Student: The target is small ribosomal subunit protein bS6, from bacteria.

Target sequence: MSVRKYELLFIVRPTLSDQEVAAFIEQVKGHIGNVGATLTQVQNLGRRQLAYEIDHVREGTYVLMHFEGNGVEIAELDRRLRVSDAVLRHIIIRIDEELKRAERMKRRRQRKAARRARAASRPAREGAKGKGGGGEEKA

Starting binder: QETLAERLIRFALENLDASDDEVRDVIEDAIESLSYAMQIFESGDIAEAARIEAEKEKDPKKREALEKLSRVAAELKRELEAEQ

Computed backbone of the complex, before any changes:
């Protein structure tokens, strides 16, 4: 009924040349279409260092794709990527759950604002264990 | 080129007394501009890289800071995954 939005991220082995990576990206686009999903965005994020060694390699090419579907397509697409020799890692996640994400980002902004406020008052804090008057009366 | 995990490990070692909230804020700041899938990958990579470094670390205070980084990053990864 409603369209779901998904994000696919995969890392291509460093043994593939730029041309081979481009050809593999087209193959993955084909897989998305073949399972009935609709591709909406593709980004080659480039070759990046890995945080730790995976399968004896320390780098790979990161590729990001967005697509839409109704959810039935995901297991088959996941299986095709899992068996691909070119892929070091991949993940498919649903990204249209905006409310939970918005709540987390709001809380993060609140923590950053609190940190900024403490940093701005730092000289006064180092010299005084003064009371935070107004905040304490808020009880 | 320094990875995000290497940057976060350096932060933890330079800030041994950082609270869980401070560590979480630093991780979130480091990944905020990344796609959702990248945030999950990076959070997991930070957690695993920090765990590996903690196992090698002989200084109890440094080991504790790295274990905290690993735990907090793993918690963030799970929260991001649960939002799917």
């Amino acid at each position: 009924m409603s369209v779901r939005k998904y994000e696919l991220l995969f890392i291509v082995r460093p043994t593939l040349s730029d041309q081979e990576v481009a050809a593999f990206i087209e193959q993955v686009k084909g897989h998305i279409g073949n399972v009935g999903a609709t591709l909406t965005q593709v980004q080659n994020l480039g070759r990046r260092q890995l945080a730790y060694e995976i399968d004896h390699v320390r780098e790979g090419t990161y590729v990001l794709m967005h697509f839409e579907g109704n959810g039935v397509e995901i297991a088959e697409l996941d299986r095709r990527l899992r068996v691909s020799d070119a892929v070091l890692r991949h993940i498919i996640i649903r990204i249209d759950e905006e409310l939970k994400r918005a709540e987390r980002m709001k809380r993060r902004r609140q923590r950053k604002a609190a940190r900024r406020a403490r940093a701005a008052s730092r000289p006064a804090r180092e010299g005084a264990k003064g009371k935070g008057g107004g905040g304490e009366e808020k009880a | 080129q320094e990875t995000l995990a290497e940057r976060l490990i350096r932060f933890a070692l330079e800030n041994l007394d950082a609270s869980d909230d401070e560590v979480r804020d630093v991780i979130e700041d480091a990944i905020e501009s990344l796609s959702y899938a990248m945030q999950i990958f990076e959070s997991g990579d930070i957690a695993e890289a920090a765990r590996i470094e903690a196992e090698k670390e002989k200084d109890p205070k440094k080991r504790e800071a790295l274990e905290k980084l690993s735990r907090v990053a793993a918690e963030l990864k799970r929260e991001l995954e649960a939002e799917q």

Tutor: Every structure and outcome here comes from computational prediction, not from measurement.

Student: The first step makes D29Y and E83D in the binder. Asp29 forms salt bridges with target Arg108 and Lys112, and Glu83 with Arg104. Is this an upgrade?

Tutor: No, it's a predicted downgrade, so the starting design remains the current lead. Tyr29 finds no steady partner, Asp83 pairs with target Arg107 instead, and binder Asp25 and Glu32 lose salt bridges. Less charge pairing along this basic stretch of the target may be the cost.

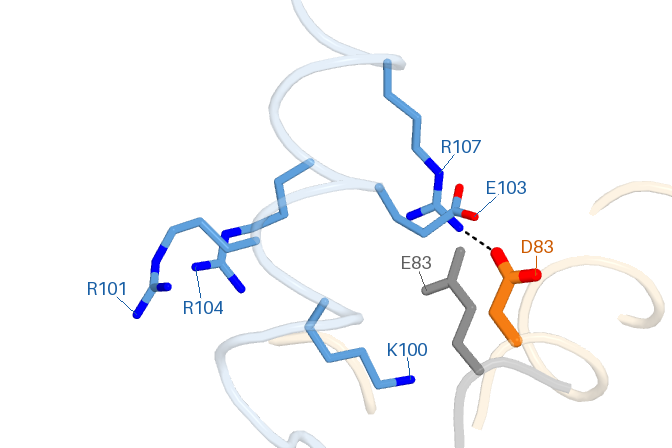
E83D near target Arg104 and Arg107, with the old side chain gray, the new one orange and target residues blue. Dashes in these pictures mark polar contacts in a single prediction; only those that persist from model to model count as bonds in the text.

Student: What about D25Y with Y36Q? Asp25 pairs with target Arg111 and Arg115. Tyr36 lies against Ile93 and Arg101, and its backbone hydrogen-bonds to Glu7. Worth it?

Tutor: Probably not; binding is predicted to fall sharply. The binder can't be placed reliably, so its new contacts are unknown. Losing either the charge or the ring could matter.

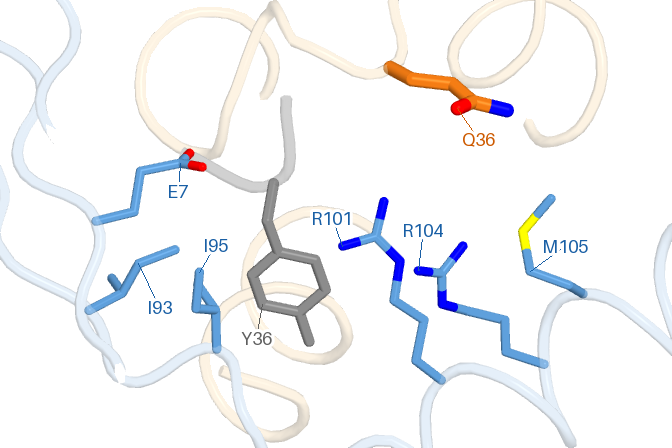
Y36Q overlaid on the earlier pose, near target Glu7, Ile93 and Arg101.

Student: Do D25W and Q39D disrupt association? Asp25 has those arginine partners, while Gln39 only grazes target Arg104.

Tutor: Yes, modelled association is badly disrupted. Trp25 rests on target Arg115 but can't form a salt bridge, Asp39 pairs with Arg108, and the binder shifts. The new pairing apparently doesn't make up for contacts lost along the binder's second helix.

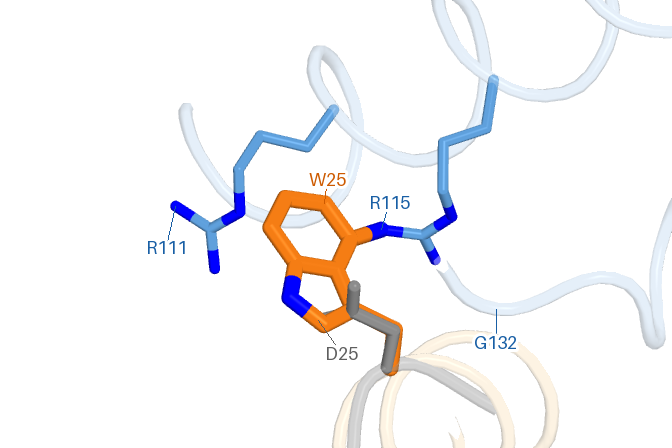
D25W near target Arg111 and Arg115, with the old binder overlaid on the new pose.

Student: Are F11Y and D25E an upgrade? Phe11 has no steady target contact, and Asp25 still bridges to Arg111 and Arg115.

Tutor: Yes, a predicted upgrade, and both swaps enter the current lead. Tyr11 stays off the target, Glu25 keeps the Arg115 bridge, and binder Ile52 now meets target Tyr52. Other contacts drop away, so the reason for the gain is unclear.

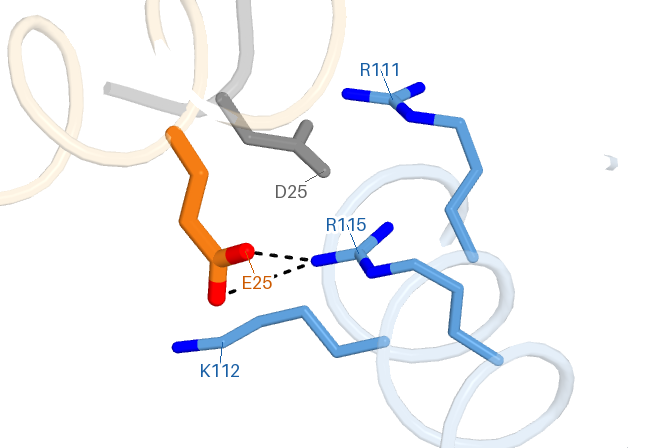
D25E beside target Arg111, Lys112 and Arg115.

Student: Next come E22H and M38F. Glu22 has no regular partner, and Met38 nestles against target Leu9 and Tyr62. Worth making?

Tutor: Probably not; weaker binding is expected. His22 has no partner either. Phe38 additionally reaches target Leu45 and Arg48, but binder Glu42 loses its salt bridge to Arg48. A rigid ring may fit less comfortably than flexible methionine, despite touching more.

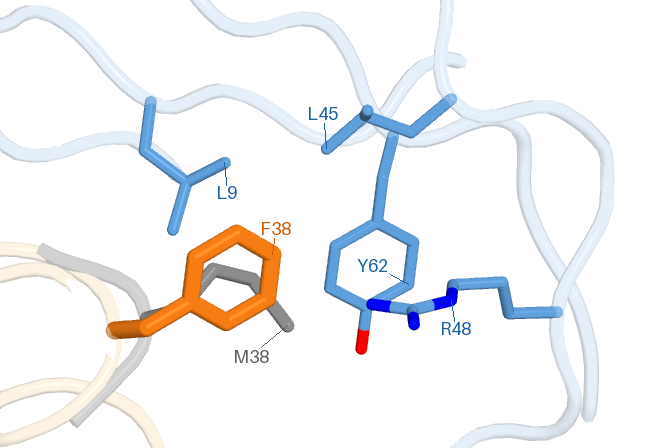
M38F among target Leu9, Leu45, Arg48 and Tyr62.

Student: Do F41Y and E42K disrupt association? Phe41 sits among target Leu9, Ile11, Arg89, His90 and Ile91, and Glu42 pairs with Arg48.

Tutor: Yes, severely in the prediction, which yields no dependable binding position. Tyrosine would bring a hydroxyl into a largely greasy patch, and lysine would put a positive charge near target Arg48. Either could be responsible.

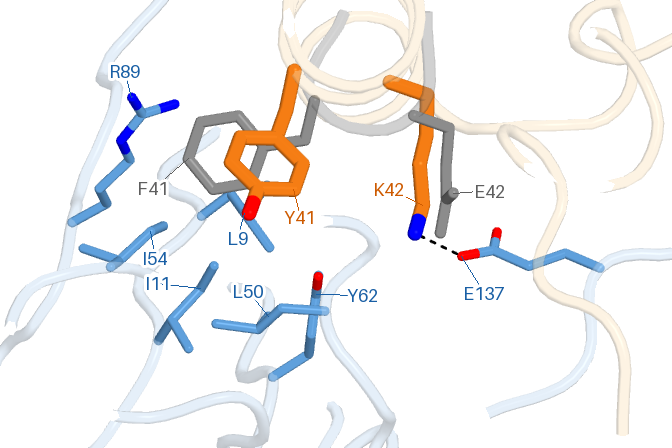
F41Y and E42K with target Leu9, Ile11, Tyr62 and Arg89.

Student: Is E25D with K61S an upgrade? Glu25 pairs with target Arg115, while Lys61 makes no lasting contact.

Tutor: No, it's predicted to be a sideways move, and the current lead stays. Asp25 regains target Arg111 and also touches Lys112, while Ser61 stays clear. Either acid seems acceptable at binder position 25.

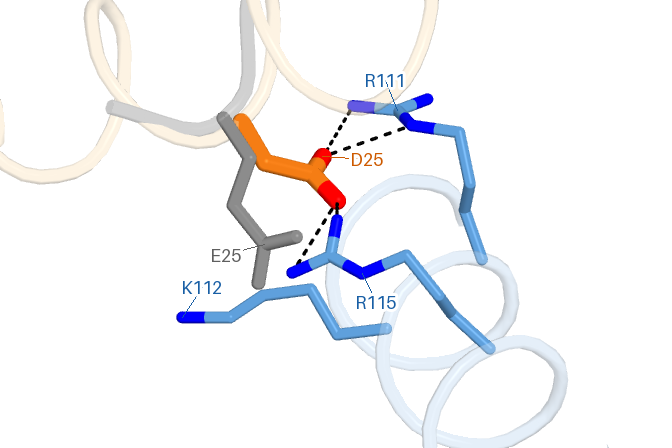
E25D beside target Arg111, Lys112 and Arg115.

Student: Consider E22N and E28Y. Glu22 has no steady partner, and Glu28 lies against target Arg108 in a salt bridge. Worth it?

Tutor: Probably not; a large drop in binding is predicted, with no trustworthy pose. Both swaps remove negative charge from a helix facing basic target residues. The lost bridge is a plausible cause, though it isn't isolated.

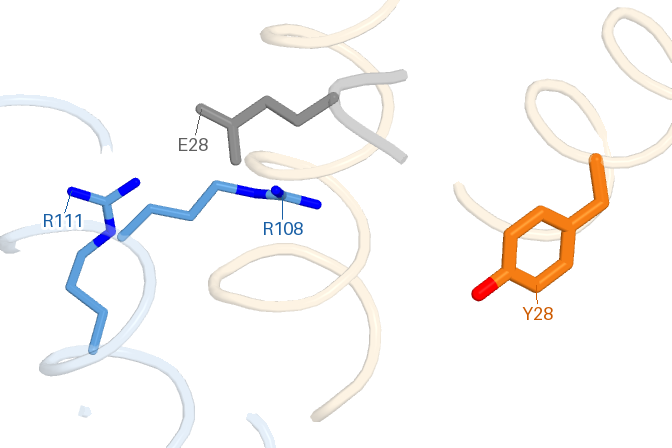
E28Y overlaid on the earlier pose, near target Arg108 and Arg111.

Student: Do E28A and A37N disrupt association? Glu28 holds that same bridge. Ala37 tucks against target Glu7, Leu9 and Ile93, with a backbone hydrogen bond to Glu7.

Tutor: Yes, modelled association suffers greatly, and the binder's placement is uncertain. Alanine can't keep the bridge, and asparagine may be too large and polar for the snug space at binder position 37.

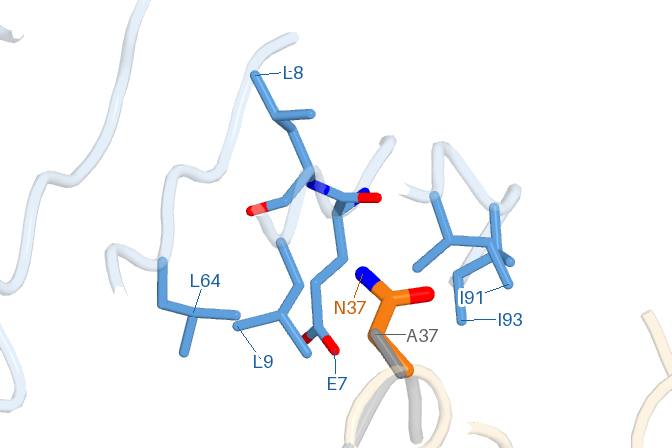
A37N overlaid on the earlier pose, among target Glu7, Leu9 and Ile93.

Student: Are D21S and E25W an upgrade? Asp21 doesn't steadily touch the target, and Glu25 bridges to Arg115.

Tutor: No, they're a large predicted downgrade. Ser21 has no partner, Trp25 merely leans on target Arg115, and the pose shifts. Every aromatic tried at binder position 25 has fared badly, suggesting a preference for an acid, although each came with another swap.

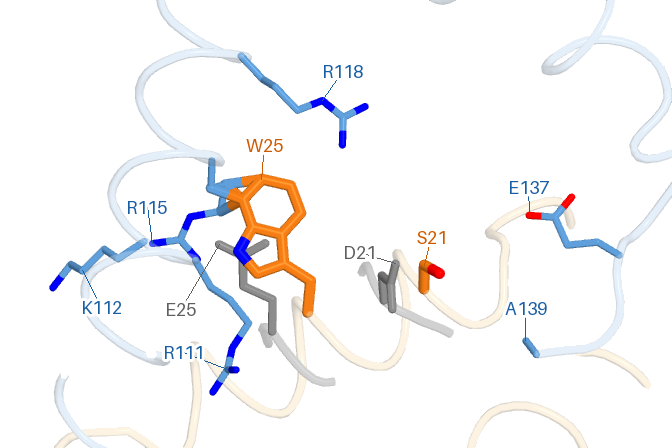
E25W and D21S with target Arg111, Lys112, Arg115 and Arg118.

Student: How about E22D and D45E? Glu22 lacks a regular contact. Asp45 touches target Ala51 and Tyr52 and pairs with Arg89. Worth it?

Tutor: Probably not; predicted binding falls steeply. Asp22 stays unpartnered, while Glu45 keeps the bridge and adds hydrogen bonds to target Tyr52 and the backbone of Ala51. However, the binder moves, and its Ala37 leaves target Leu9. The longer side chain may gain those bonds at the expense of overall fit.

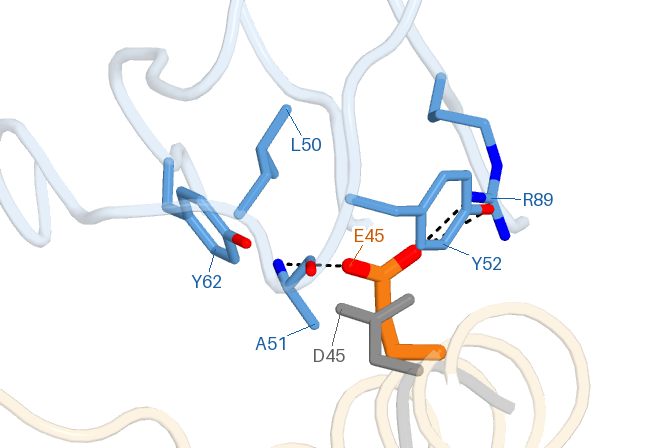
D45E among target Ala51, Tyr52 and Arg89.

Student: Do Y36L and D45S disrupt association? Tyr36 lies against target Ile93 and Arg101 and bonds to Glu7 through its backbone. Asp45 contacts Ala51, Tyr52 and Arg89.

Tutor: No, association is predicted to improve, and both swaps join the current lead. Leu36 keeps the backbone bond and sits against target Ile93 and Ile95, plausibly a good hydrophobic match. Ser45 only skims Ala51 and Tyr52, so the Arg89 bridge appears dispensable. Binder Phe41 also reaches target Tyr62. Neither swap can take sole credit.

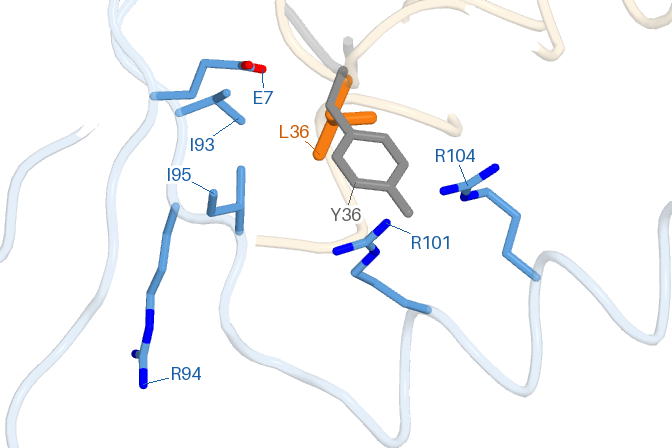
Y36L near target Glu7, Ile93, Ile95 and Arg101.

Student: Are Q39R and E48V an upgrade? Gln39 just brushes target Arg104, and Glu48 rests against Tyr52.

Tutor: Yes, a computed upgrade, and both are carried forward. Arg39 forms a salt bridge with target Glu98, and Val48 offers target Tyr52 a nonpolar neighbour. Binder Leu36 also gains Glu98, and Met38 gains Leu64. The charge match, the greasier contact or both could explain it.

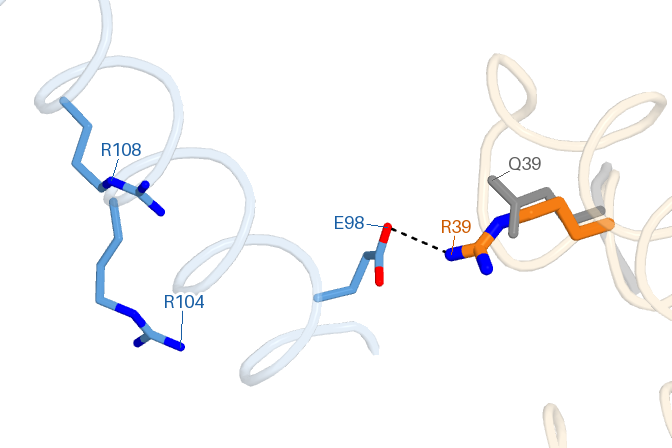
Q39R with target Glu98, Arg104 and Arg108.

Student: Now F41M and E83K. Phe41 contacts target Leu9, Ile11, Tyr62, Arg89 and Ile91, while Glu83 grazes Arg101. Worth it?

Tutor: Probably not; binding is expected to weaken. Met41 keeps the target's aliphatic residues but loses Tyr62 and Arg89, and Lys83 puts like charge near Arg101. Both poorer filling and repulsion are plausible.

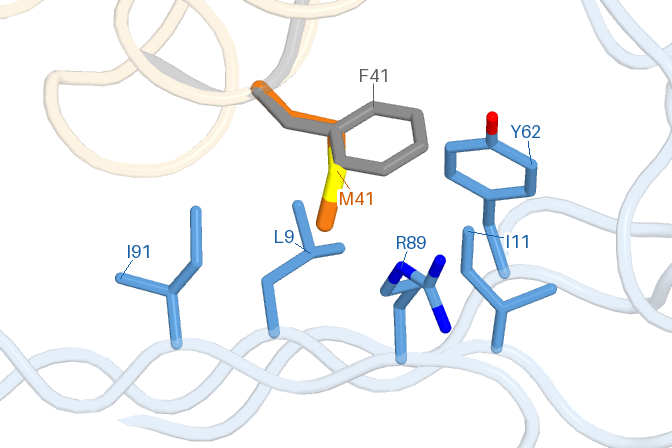
F41M among target Leu9, Ile11, Tyr62, Arg89 and Ile91.

Student: Do M38A and A49L disrupt association? Met38 lies against target Leu9, Tyr62 and Leu64, and Ala49 against Ala51.

Tutor: Yes, predicted association is strongly disrupted. Ala38 scarcely reaches target Glu7 and Leu9, and Leu49 only brushes Ala51. Binder Leu36 loses its bond to Glu7, and Ile52 leaves target Tyr52. Alanine probably leaves a hollow, while leucine may be too bulky for its spot.

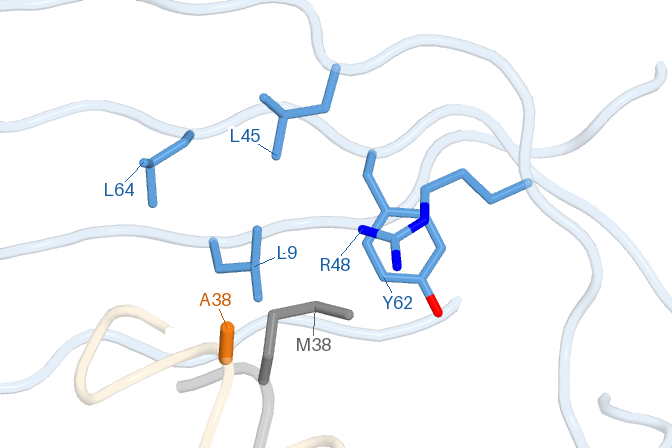
M38A near target Leu9, Tyr62 and Leu64.

Student: Are E42L and E83L an upgrade? Glu42 no longer has a steady partner, and Glu83 is only lightly in touch with target Arg101.

Tutor: No, they're a modelled downgrade. Leu42 finds no partner, and Leu83 just skims target Glu97, Glu98 and Arg101, charged surroundings that offer leucine little. Binder Leu36 loses its Glu7 bond and Met38 loses Leu64, for reasons the contacts don't reveal.

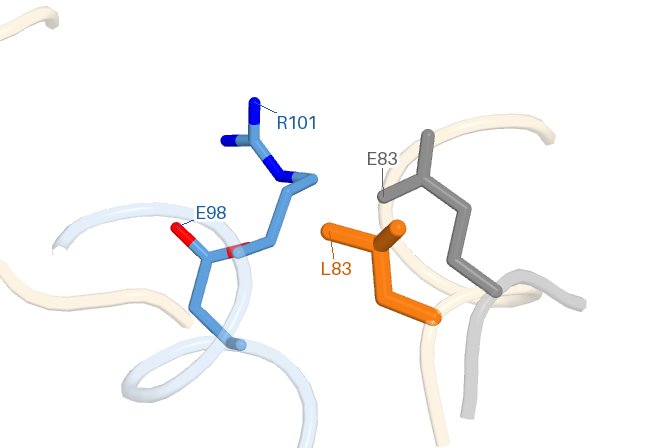
E83L near target Glu98 and Arg101.

Student: What of A5I and I40V? Ala5 grazes target Ala51, and Ile40 sits against Ile91 and Ile93. Worth it?

Tutor: Probably not; a large loss of binding is predicted. Ile5 still only grazes target Ala51, and the shorter Val40 keeps Ile91 but misses Ile93. Binder Thr3, Met38 and Ile52 lose contacts too. Shorter reach at position 40 or extra bulk at position 5 may unsettle the fit.

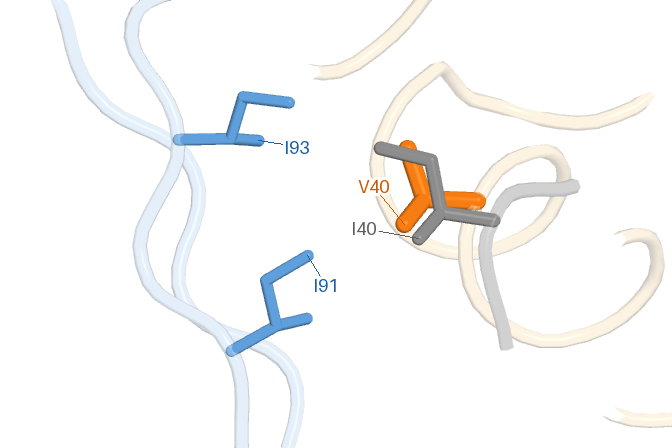
I40V beside target Ile91 and Ile93.

Student: Which design comes out best, then?

Tutor: The one carrying F11Y, D25E, Y36L, Q39R, D45S and E48V. It has a confidently modelled interface and is predicted to bind far better than the start.

Final binder: QETLAERLIRYALENLDASDDEVREVIEDAIESLSLAMRIFESGSIAVAARIEAEKEKDPKKREALEKLSRVAAELKRELEAEQ

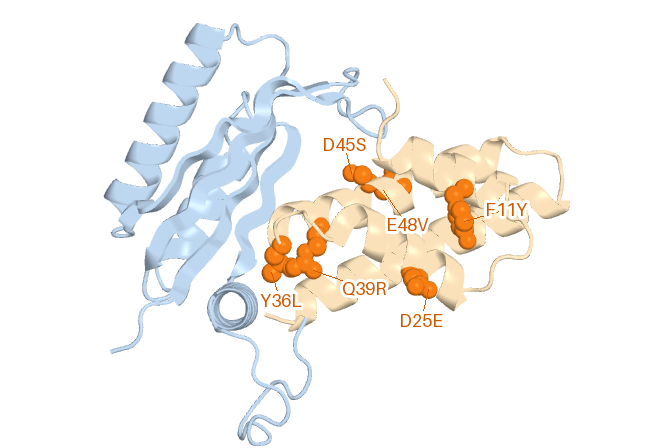
The final complex, with the target pale blue, the binder pale orange and side chains that differ from the start as orange spheres.

Student: So what does this target want from a binder?

Tutor: The predictions favor a hydrophobic helix laid across the target's strands. Binder Leu36 and Ile40 cover target Ile91, Ile93 and Ile95 between them, flexible Met38 meets Leu9, Tyr62 and Leu64, and Phe41 supplies a nonpolar ring among Leu9, Ile11, Tyr62, Arg89 and Ile91. Binder Ser35 and the backbone of Leu36 and small Ala37 hydrogen-bond to target Glu7. At the edges, binder Arg39 pairs with target Glu98, Val48 and Ile52 meet Tyr52, and small Ala49 fits against Ala51.

Since the swaps all came in pairs, the cautions are inferences. The predictions favor keeping acids at binder positions 25, 28 and 29, although their early salt bridges aren't among the final design's main contacts. They disfavor shrinking positions 38 or 40, a ring at 38, replacing Phe41, enlarging Ala37, glutamate at 45, and positive charge at 83 beside target Arg101.